The target is a CopM family metallochaperone from Hyphomicrobiales.

Target sequence: MAGMTGQGAMAGMQMGTPGGDQGVASLAMNAVNERMHREMAMEYTGNVDADFVRNMIAHHQGAVDMAKIEVAFGKDPKIRQLAEAVIKAQEEEIAMMRSWLTENARQ

Starting binder: MSFKERLKALREKARKALGDEPVTLSLFNDIVDVKEEKPEEDEDKTVDFLKKLLDAVKDNYNERKREKKQ

The predicted pose of the binder on its target:
């Protein structure tokens, strides 16, 4: 057994492991979701405001990227319109939350 | 050519193909960022995926532009 090659090369479970459609939009959705979960897997400090803000920034970036996929590939005009609104609103919220972190990290 | 250099070339190709369309180009660049942050073991498959993604994004962007001009 070539364990070194077998473990490293074939452990790429994100693209070959998830069930479901394997088209490019679905793979992009998987990639966005995987990154969001990785970034949200943080150790909470017990400062609820800071923990909420850091966690919600990661959540919102994932939601924005999912909405970008809908804008790029979606066919239903109502859902594409919703996705555009999601991008606009949540990018504004990310900016506000990052500003809050900057102000509170200077303490 | 290193994986990072291959990704940089794809970012440049996307910029030329999509111009200043902020949503479509930013999606592609965000997905490239995801792949760069967590390199997969099969770099050729990753690059192939990104090339197919870029082509599909370009096709849908061009189709949407035609619909808007109607």

All structures and binding changes described here are computational predictions, and none has been confirmed by measurement.

## Trial 1: position 27

The edit p.Leu27Met makes the binder far less likely to bind, by the model. Leu27, in the binder's second helix, rests against target Lys68 and Ile69, whereas the variant cannot be placed reliably. Methionine is also hydrophobic, so leucine's branched, less flexible shape may be what matters.

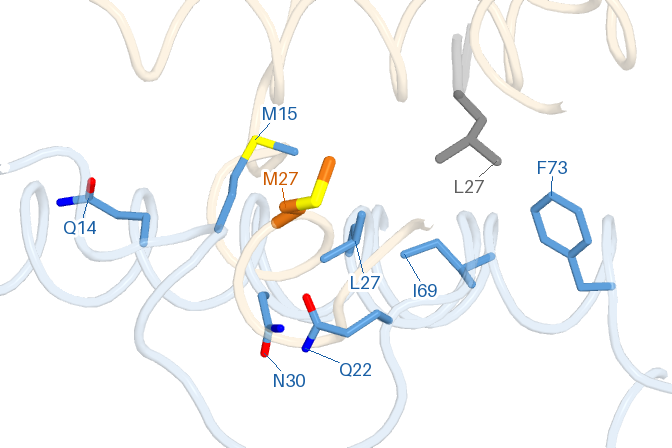
The edit p.Leu27Met laid onto the earlier pose near target Ile69 and Phe73, with the old side chain gray, the new one orange and target residues blue. These views use one predicted model apiece and draw its polar contacts as dashes; the text goes by what most predictions agree on, which may be fewer bonds.

## Trial 2: position 53

In the third helix, p.Leu53Tyr is expected to hurt badly. Leu53 lies against target Val24 and Phe73, and with tyrosine no dependable binding arrangement emerges. A rigid ring with a polar hydroxyl probably fits this nonpolar spot poorly.

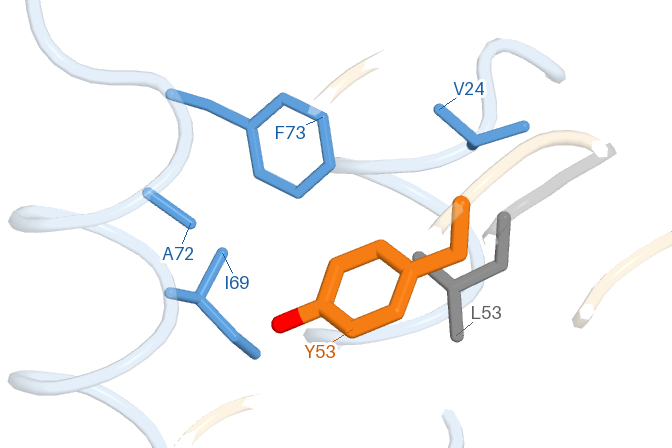
The edit p.Leu53Tyr with target Val24, Ile69, Ala72 and Phe73.

## Trial 3: positions 53 and 64

With p.Leu53Val/p.Arg64Lys, the binder is less likely to bind, by the model. The shorter Val53 keeps target Val24 but no longer reaches Phe73. Lys64 preserves arginine's hydrogen bonds to the backbone of target Val71 and Ala72 and stays near the like-charged Arg80, but stops packing against it. Binder Phe49 also loses target Ala28. Thinner packing is a plausible cause, though neither edit is isolated.

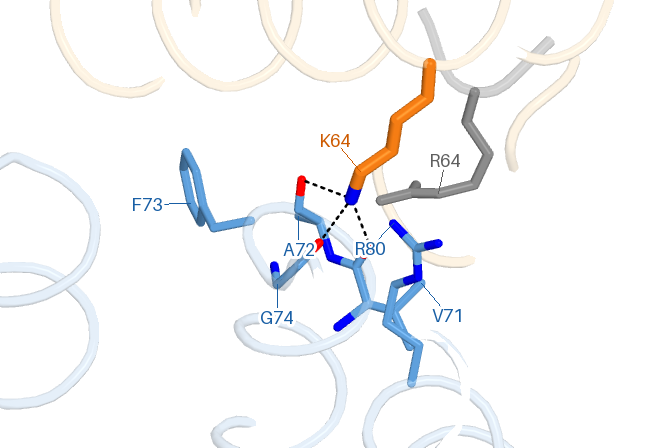
The edit p.Arg64Lys with target Val71, Ala72 and Arg80.

## Trial 4: position 31

A large drop in the modelled likelihood of binding follows p.Ile31Arg. Ile31 covers target Ala28, and the arginine variant has no trustworthy pose. Alanine's methyl group offers nothing to compensate a charge, which may explain the result.

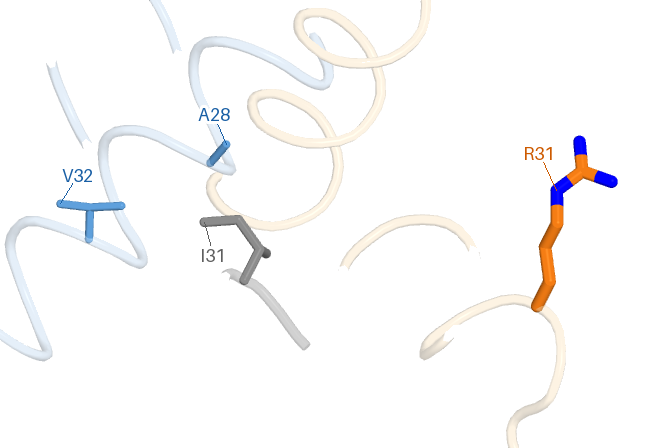
The edit p.Ile31Arg laid onto the earlier pose beside target Ala28 and Val32.

## Trial 5: positions 30 and 31

The pair p.Asp30Glu/p.Ile31Val is expected to hurt. Asp30 forms a salt bridge with target Lys68, while the longer Glu30 pairs with Arg35 instead, and both lie against the like-charged Asp65. Val31 only grazes target Ala28, Ala31 and Val32, where isoleucine sits firmly on Ala28. Binder Phe49 and Lys38 also lose their packing on target Ala28 and Arg38, respectively. Either edit could be responsible.

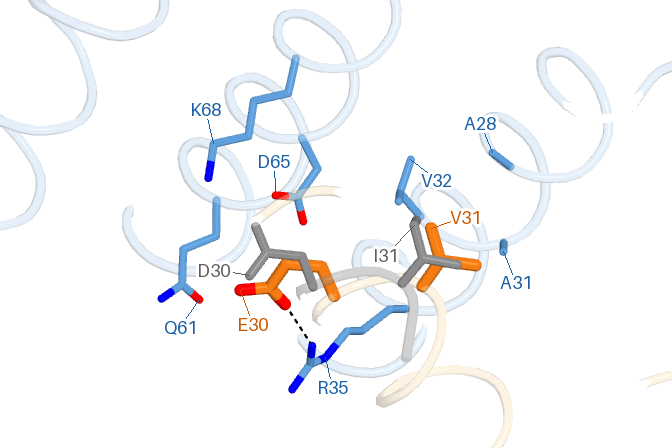
The edits p.Asp30Glu/p.Ile31Val with target Ala28, Arg35, Asp65 and Lys68.

## Trial 6: positions 37 and 41

By the model, p.Glu37Asp/p.Glu41Phe leaves the binder much less likely to bind. Glu37 forms a salt bridge with target Arg35, close to the like-charged Glu39, while Glu41 sits in a binder loop without a lasting target contact. The variant's placement is uncertain, so the contacts cannot show which edit does the damage.

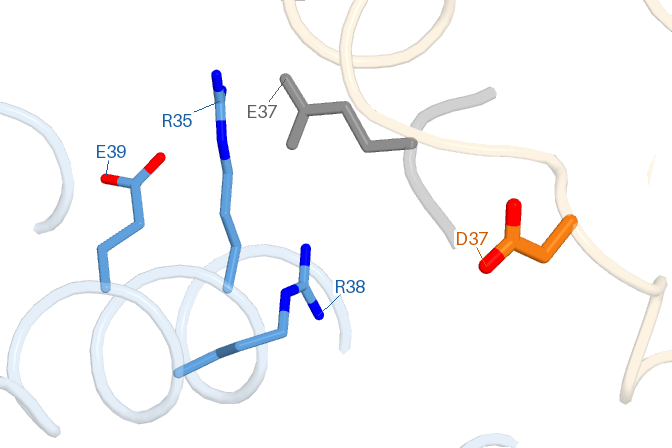
The edit p.Glu37Asp laid onto the earlier pose near target Arg35, Arg38 and Glu39.

## Trial 7: position 30

The edit p.Asp30Gly is expected to hurt severely, and the model no longer settles on a complex. Glycine removes the side chain that pairs with target Lys68, and it also tends to destabilize helices. Either effect could outweigh any relief from removing a negative charge beside target Asp65.

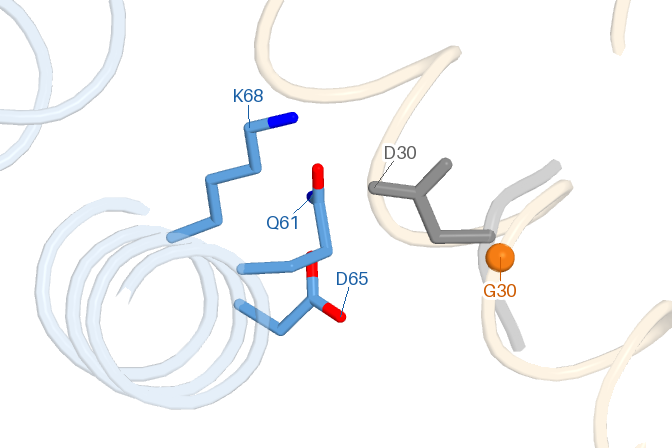
The edit p.Asp30Gly with target Gln61, Asp65 and Lys68.

## Trial 8: position 24

With p.Thr24Ile, the binder is more likely to bind, by the model. Thr24, in the second helix, has no consistent partner, but isoleucine packs against target Ala72. Exchanging a hydroxyl for more hydrocarbon probably extends the nonpolar interface, even though binder Lys38 stops packing on target Arg38. This becomes the best design so far, and Ile24 carries forward.

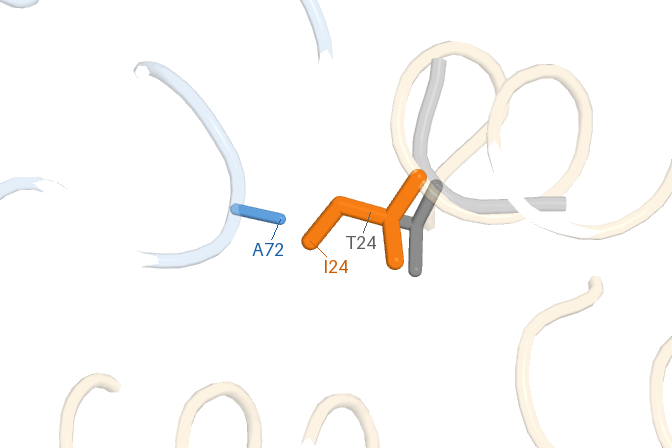
The edit p.Thr24Ile beside target Ala72.

## Trial 9: positions 49 and 64

Combining p.Phe49Gly/p.Arg64Val is expected to hurt a great deal. Phe49, in the third helix, spans target Val24, Leu27 and Ala28, and glycine holds none of them. Arg64 hydrogen-bonds to the backbone of target Val71, Ala72 and Gly74 and lies against Arg80, whereas valine merely brushes Arg80. A hydrophobic anchor and a polar one disappear together, so their shares of the loss are unknown.

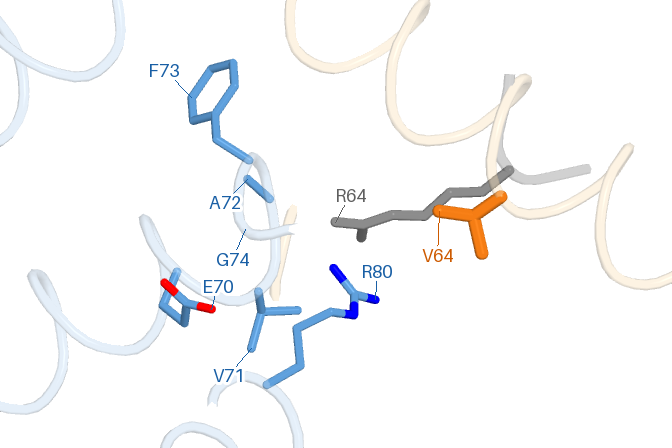
The edit p.Arg64Val with target Val71, Ala72, Gly74 and Arg80.

## Trial 10: position 34

The model rates the binder more likely to bind after p.Val34Ile. Val34, in the second helix, contacts target Ala31 and Arg35, and isoleucine keeps these while also reaching Val32. Its extra carbon presumably fills spare room, although binder Asn60 loses its packing on target Phe73. Ile34 joins Ile24 in the best design so far.

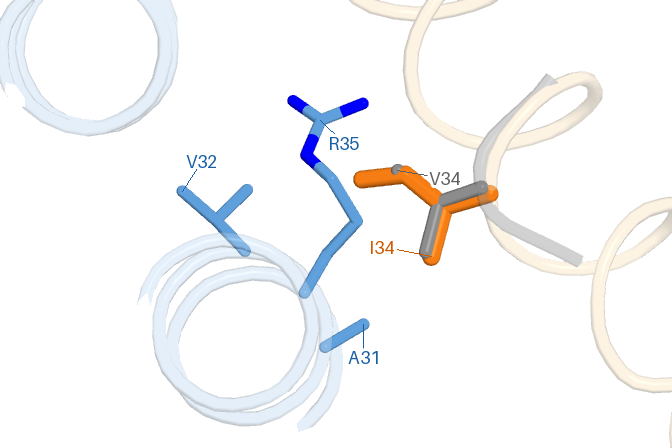
The edit p.Val34Ile with target Ala31, Val32 and Arg35.

## Trial 11: position 40

The edit p.Glu40Asp is expected to make little difference. Neither acid engages the target steadily from this binder loop. Nearby, binder Glu37 loses a salt bridge with target Arg38, and binder Lys38 trades one with target Glu34 for packing on Arg38, suggesting that these pairings matter little. The edit is not kept.

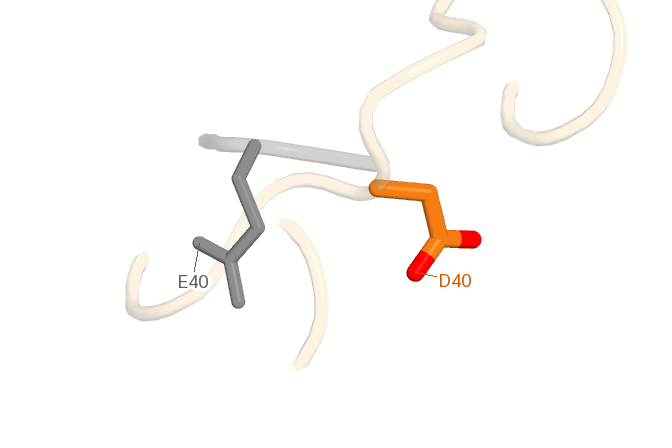
The edit p.Glu40Asp, with the old binder laid onto the new pose and no target residue close enough to draw.

## Trial 12: position 41

With p.Glu41Tyr, the binder is about as likely to bind as the best design so far, by the model. The ring finds no regular partner, just as glutamate finds none. Binder Lys38 and Asn60 regain packing on target Arg38 and Phe73, respectively, without evident benefit. Glu41 stays.

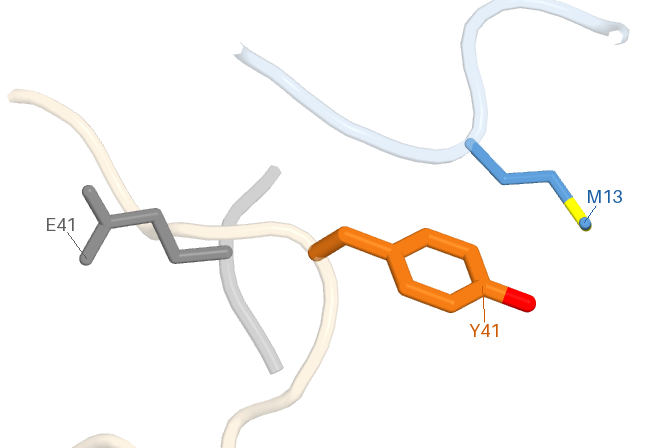
The edit p.Glu41Tyr near target Met13.

## Trial 13: position 37

No appreciable change in binding is expected from p.Glu37Met, which is not carried forward. Methionine gives up glutamate's salt bridge with target Arg38 but also escapes the like-charged Glu39, while binder Glu41 comes near target Glu34. Attraction and repulsion may roughly cancel at position 37. A lost salt bridge therefore seems an insufficient explanation for trial 6.

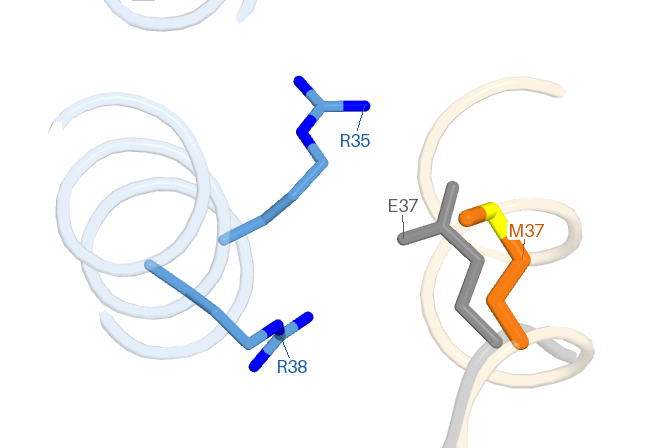
The edit p.Glu37Met with target Arg35 and Arg38.

## Trial 14: positions 23 and 24

The pair p.Val23Ile/p.Ile24Trp is expected to help. Ile23 retains valine's contacts with target Lys68 and Val71 and adds Ile87. Trp24 lies on target Val71 and Ala72, as Ile24 does by this stage, but offers a broader face. Binder Lys38 regains packing on target Arg38, and binder Arg64 loses its hydrogen bond to target Gly74. Greater nonpolar coverage is a reasonable explanation, though neither edit can be credited alone. Both enter the best design so far.

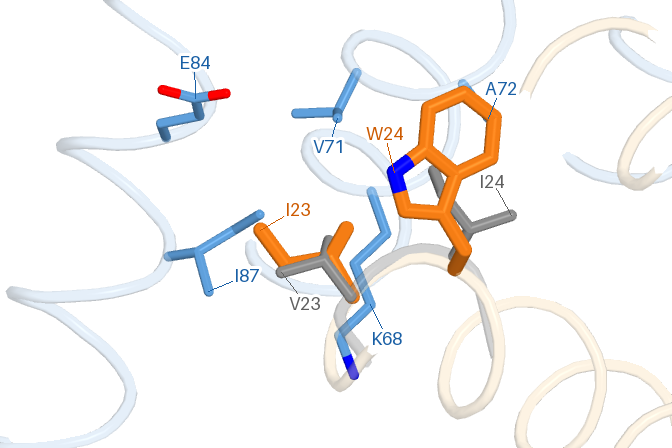
The edits p.Val23Ile/p.Ile24Trp with target Lys68, Val71, Ala72 and Ile87.

## Trial 15: positions 41 and 60

By the model, p.Glu41Tyr/p.Asn60Ile makes the binder less likely to bind. Tyr41 again has no stable contact. In the third helix, Ile60 packs on target Ala72 and Phe73 but cannot make asparagine's hydrogen bond to the Ala72 backbone. Binder Arg64 recovers its bond to target Gly74, while binder Ile23 slips off target Lys68. Since Tyr41 is neutral in trial 12, suspicion falls on Ile60.

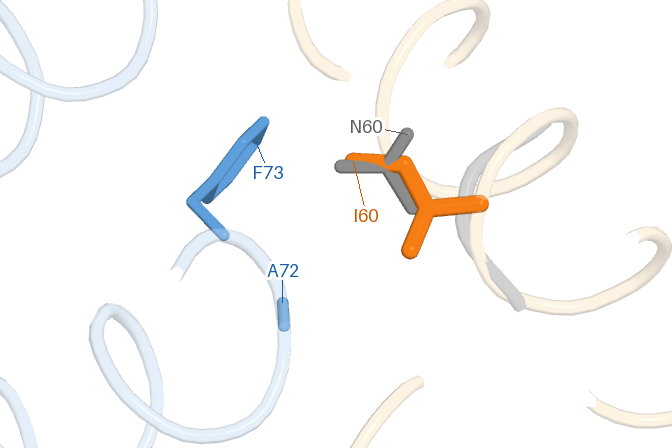
The edit p.Asn60Ile with target Ala72 and Phe73.

## Trial 16: positions 40 and 45

Together, p.Glu40Asp/p.Lys45Asp are expected neither to help nor to hurt. Position 40 still has no steady partner. Lys45, in the third helix, only skims target Thr17, and aspartate loses that touch, while binder Lys38 stops packing on target Arg38. Tolerance of a charge reversal suggests that position 45 is peripheral. Neither edit is kept.

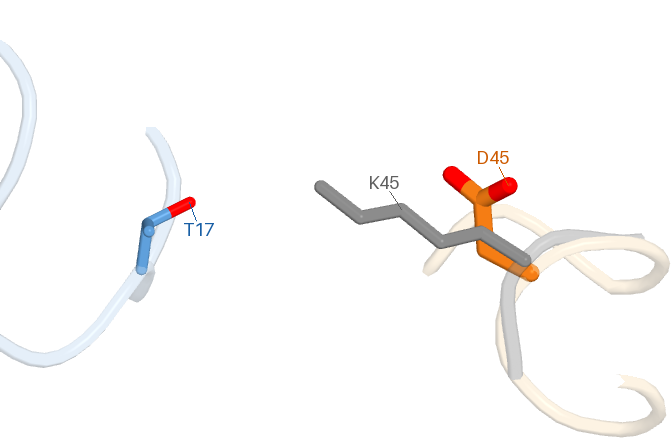
The edit p.Lys45Asp near target Thr17.

## Trial 17: position 60

On its own, p.Asn60Ile leaves the binder far less likely to bind, by the model. Isoleucine again replaces the hydrogen bond to target Ala72 with packing on Ala72 and Phe73, and binder Arg64 regains its bond to target Gly74. The Ala72 backbone probably needs a polar partner more than hydrophobic cover. The contacts do not explain why the loss is milder with Tyr41 present.

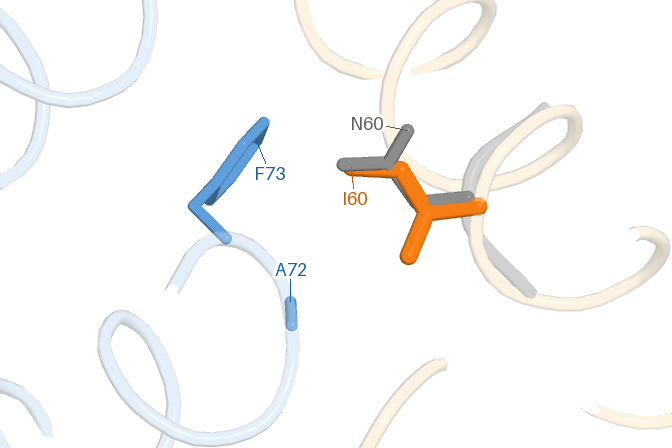
The edit p.Asn60Ile beside target Ala72 and Phe73.

## What this target wants

The best design overall comes from trial 14 and carries p.Val23Ile/p.Thr24Trp/p.Val34Ile relative to the start. By the model, it is far more likely to bind than the starting binder, and its interface is predicted with confidence.

Final binder: MSFKERLKALREKARKALGDEPIWLSLFNDIVDIKEEKPEEDEDKTVDFLKKLLDAVKDNYNERKREKKQ

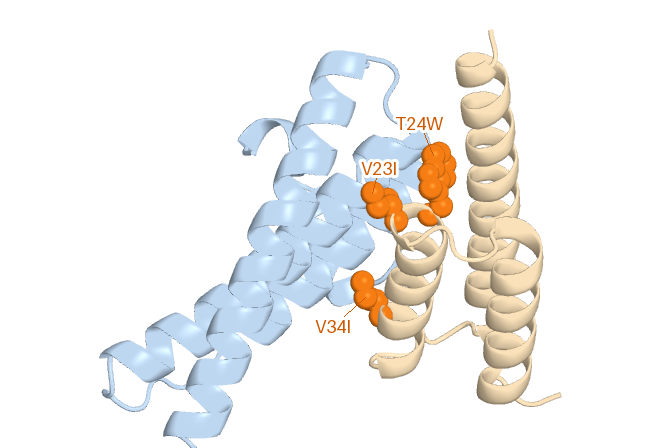
The final complex, with the target pale blue, the binder pale orange and the side chains changed from the start as orange spheres.

The predictions favor a fitted hydrophobic face across the binder's second and third helices. Larger nonpolar side chains suit its ends, with Ile23 and Trp24 over target Val71, Ala72 and Ile87, and Ile34 over target Ala31, Val32 and Arg35. In between, the model prefers binder Leu27 against target Lys68 and Ile69, Ile31 on target Ala28, and Leu53 against target Val24 and Phe73. Binder Phe49 covers target Val24, Leu27 and Ala28, and binder Ala56 and Val57 rest on target Phe73, though none of these is tested alone.

The predictions also favor keeping specific polar partners: binder Asp30 and the untested Ser26 at target Lys68, and binder Asn60 and Arg64 at the target backbone around Val71 and Ala72. Binder positions 37, 40, 41 and 45 offer no expected gain from the edits tried.

The edits most clearly disfavored are methionine at binder position 27, glycine at 30, arginine at 31, tyrosine at 53 and isoleucine at 60. Shrinking positions 31, 49, 53 or 64 also looks risky, on evidence from paired edits. Overall, the model favors added hydrophobic bulk where there is room, provided the existing packing and the hydrogen bonds to the target's Val71 and Ala72 survive.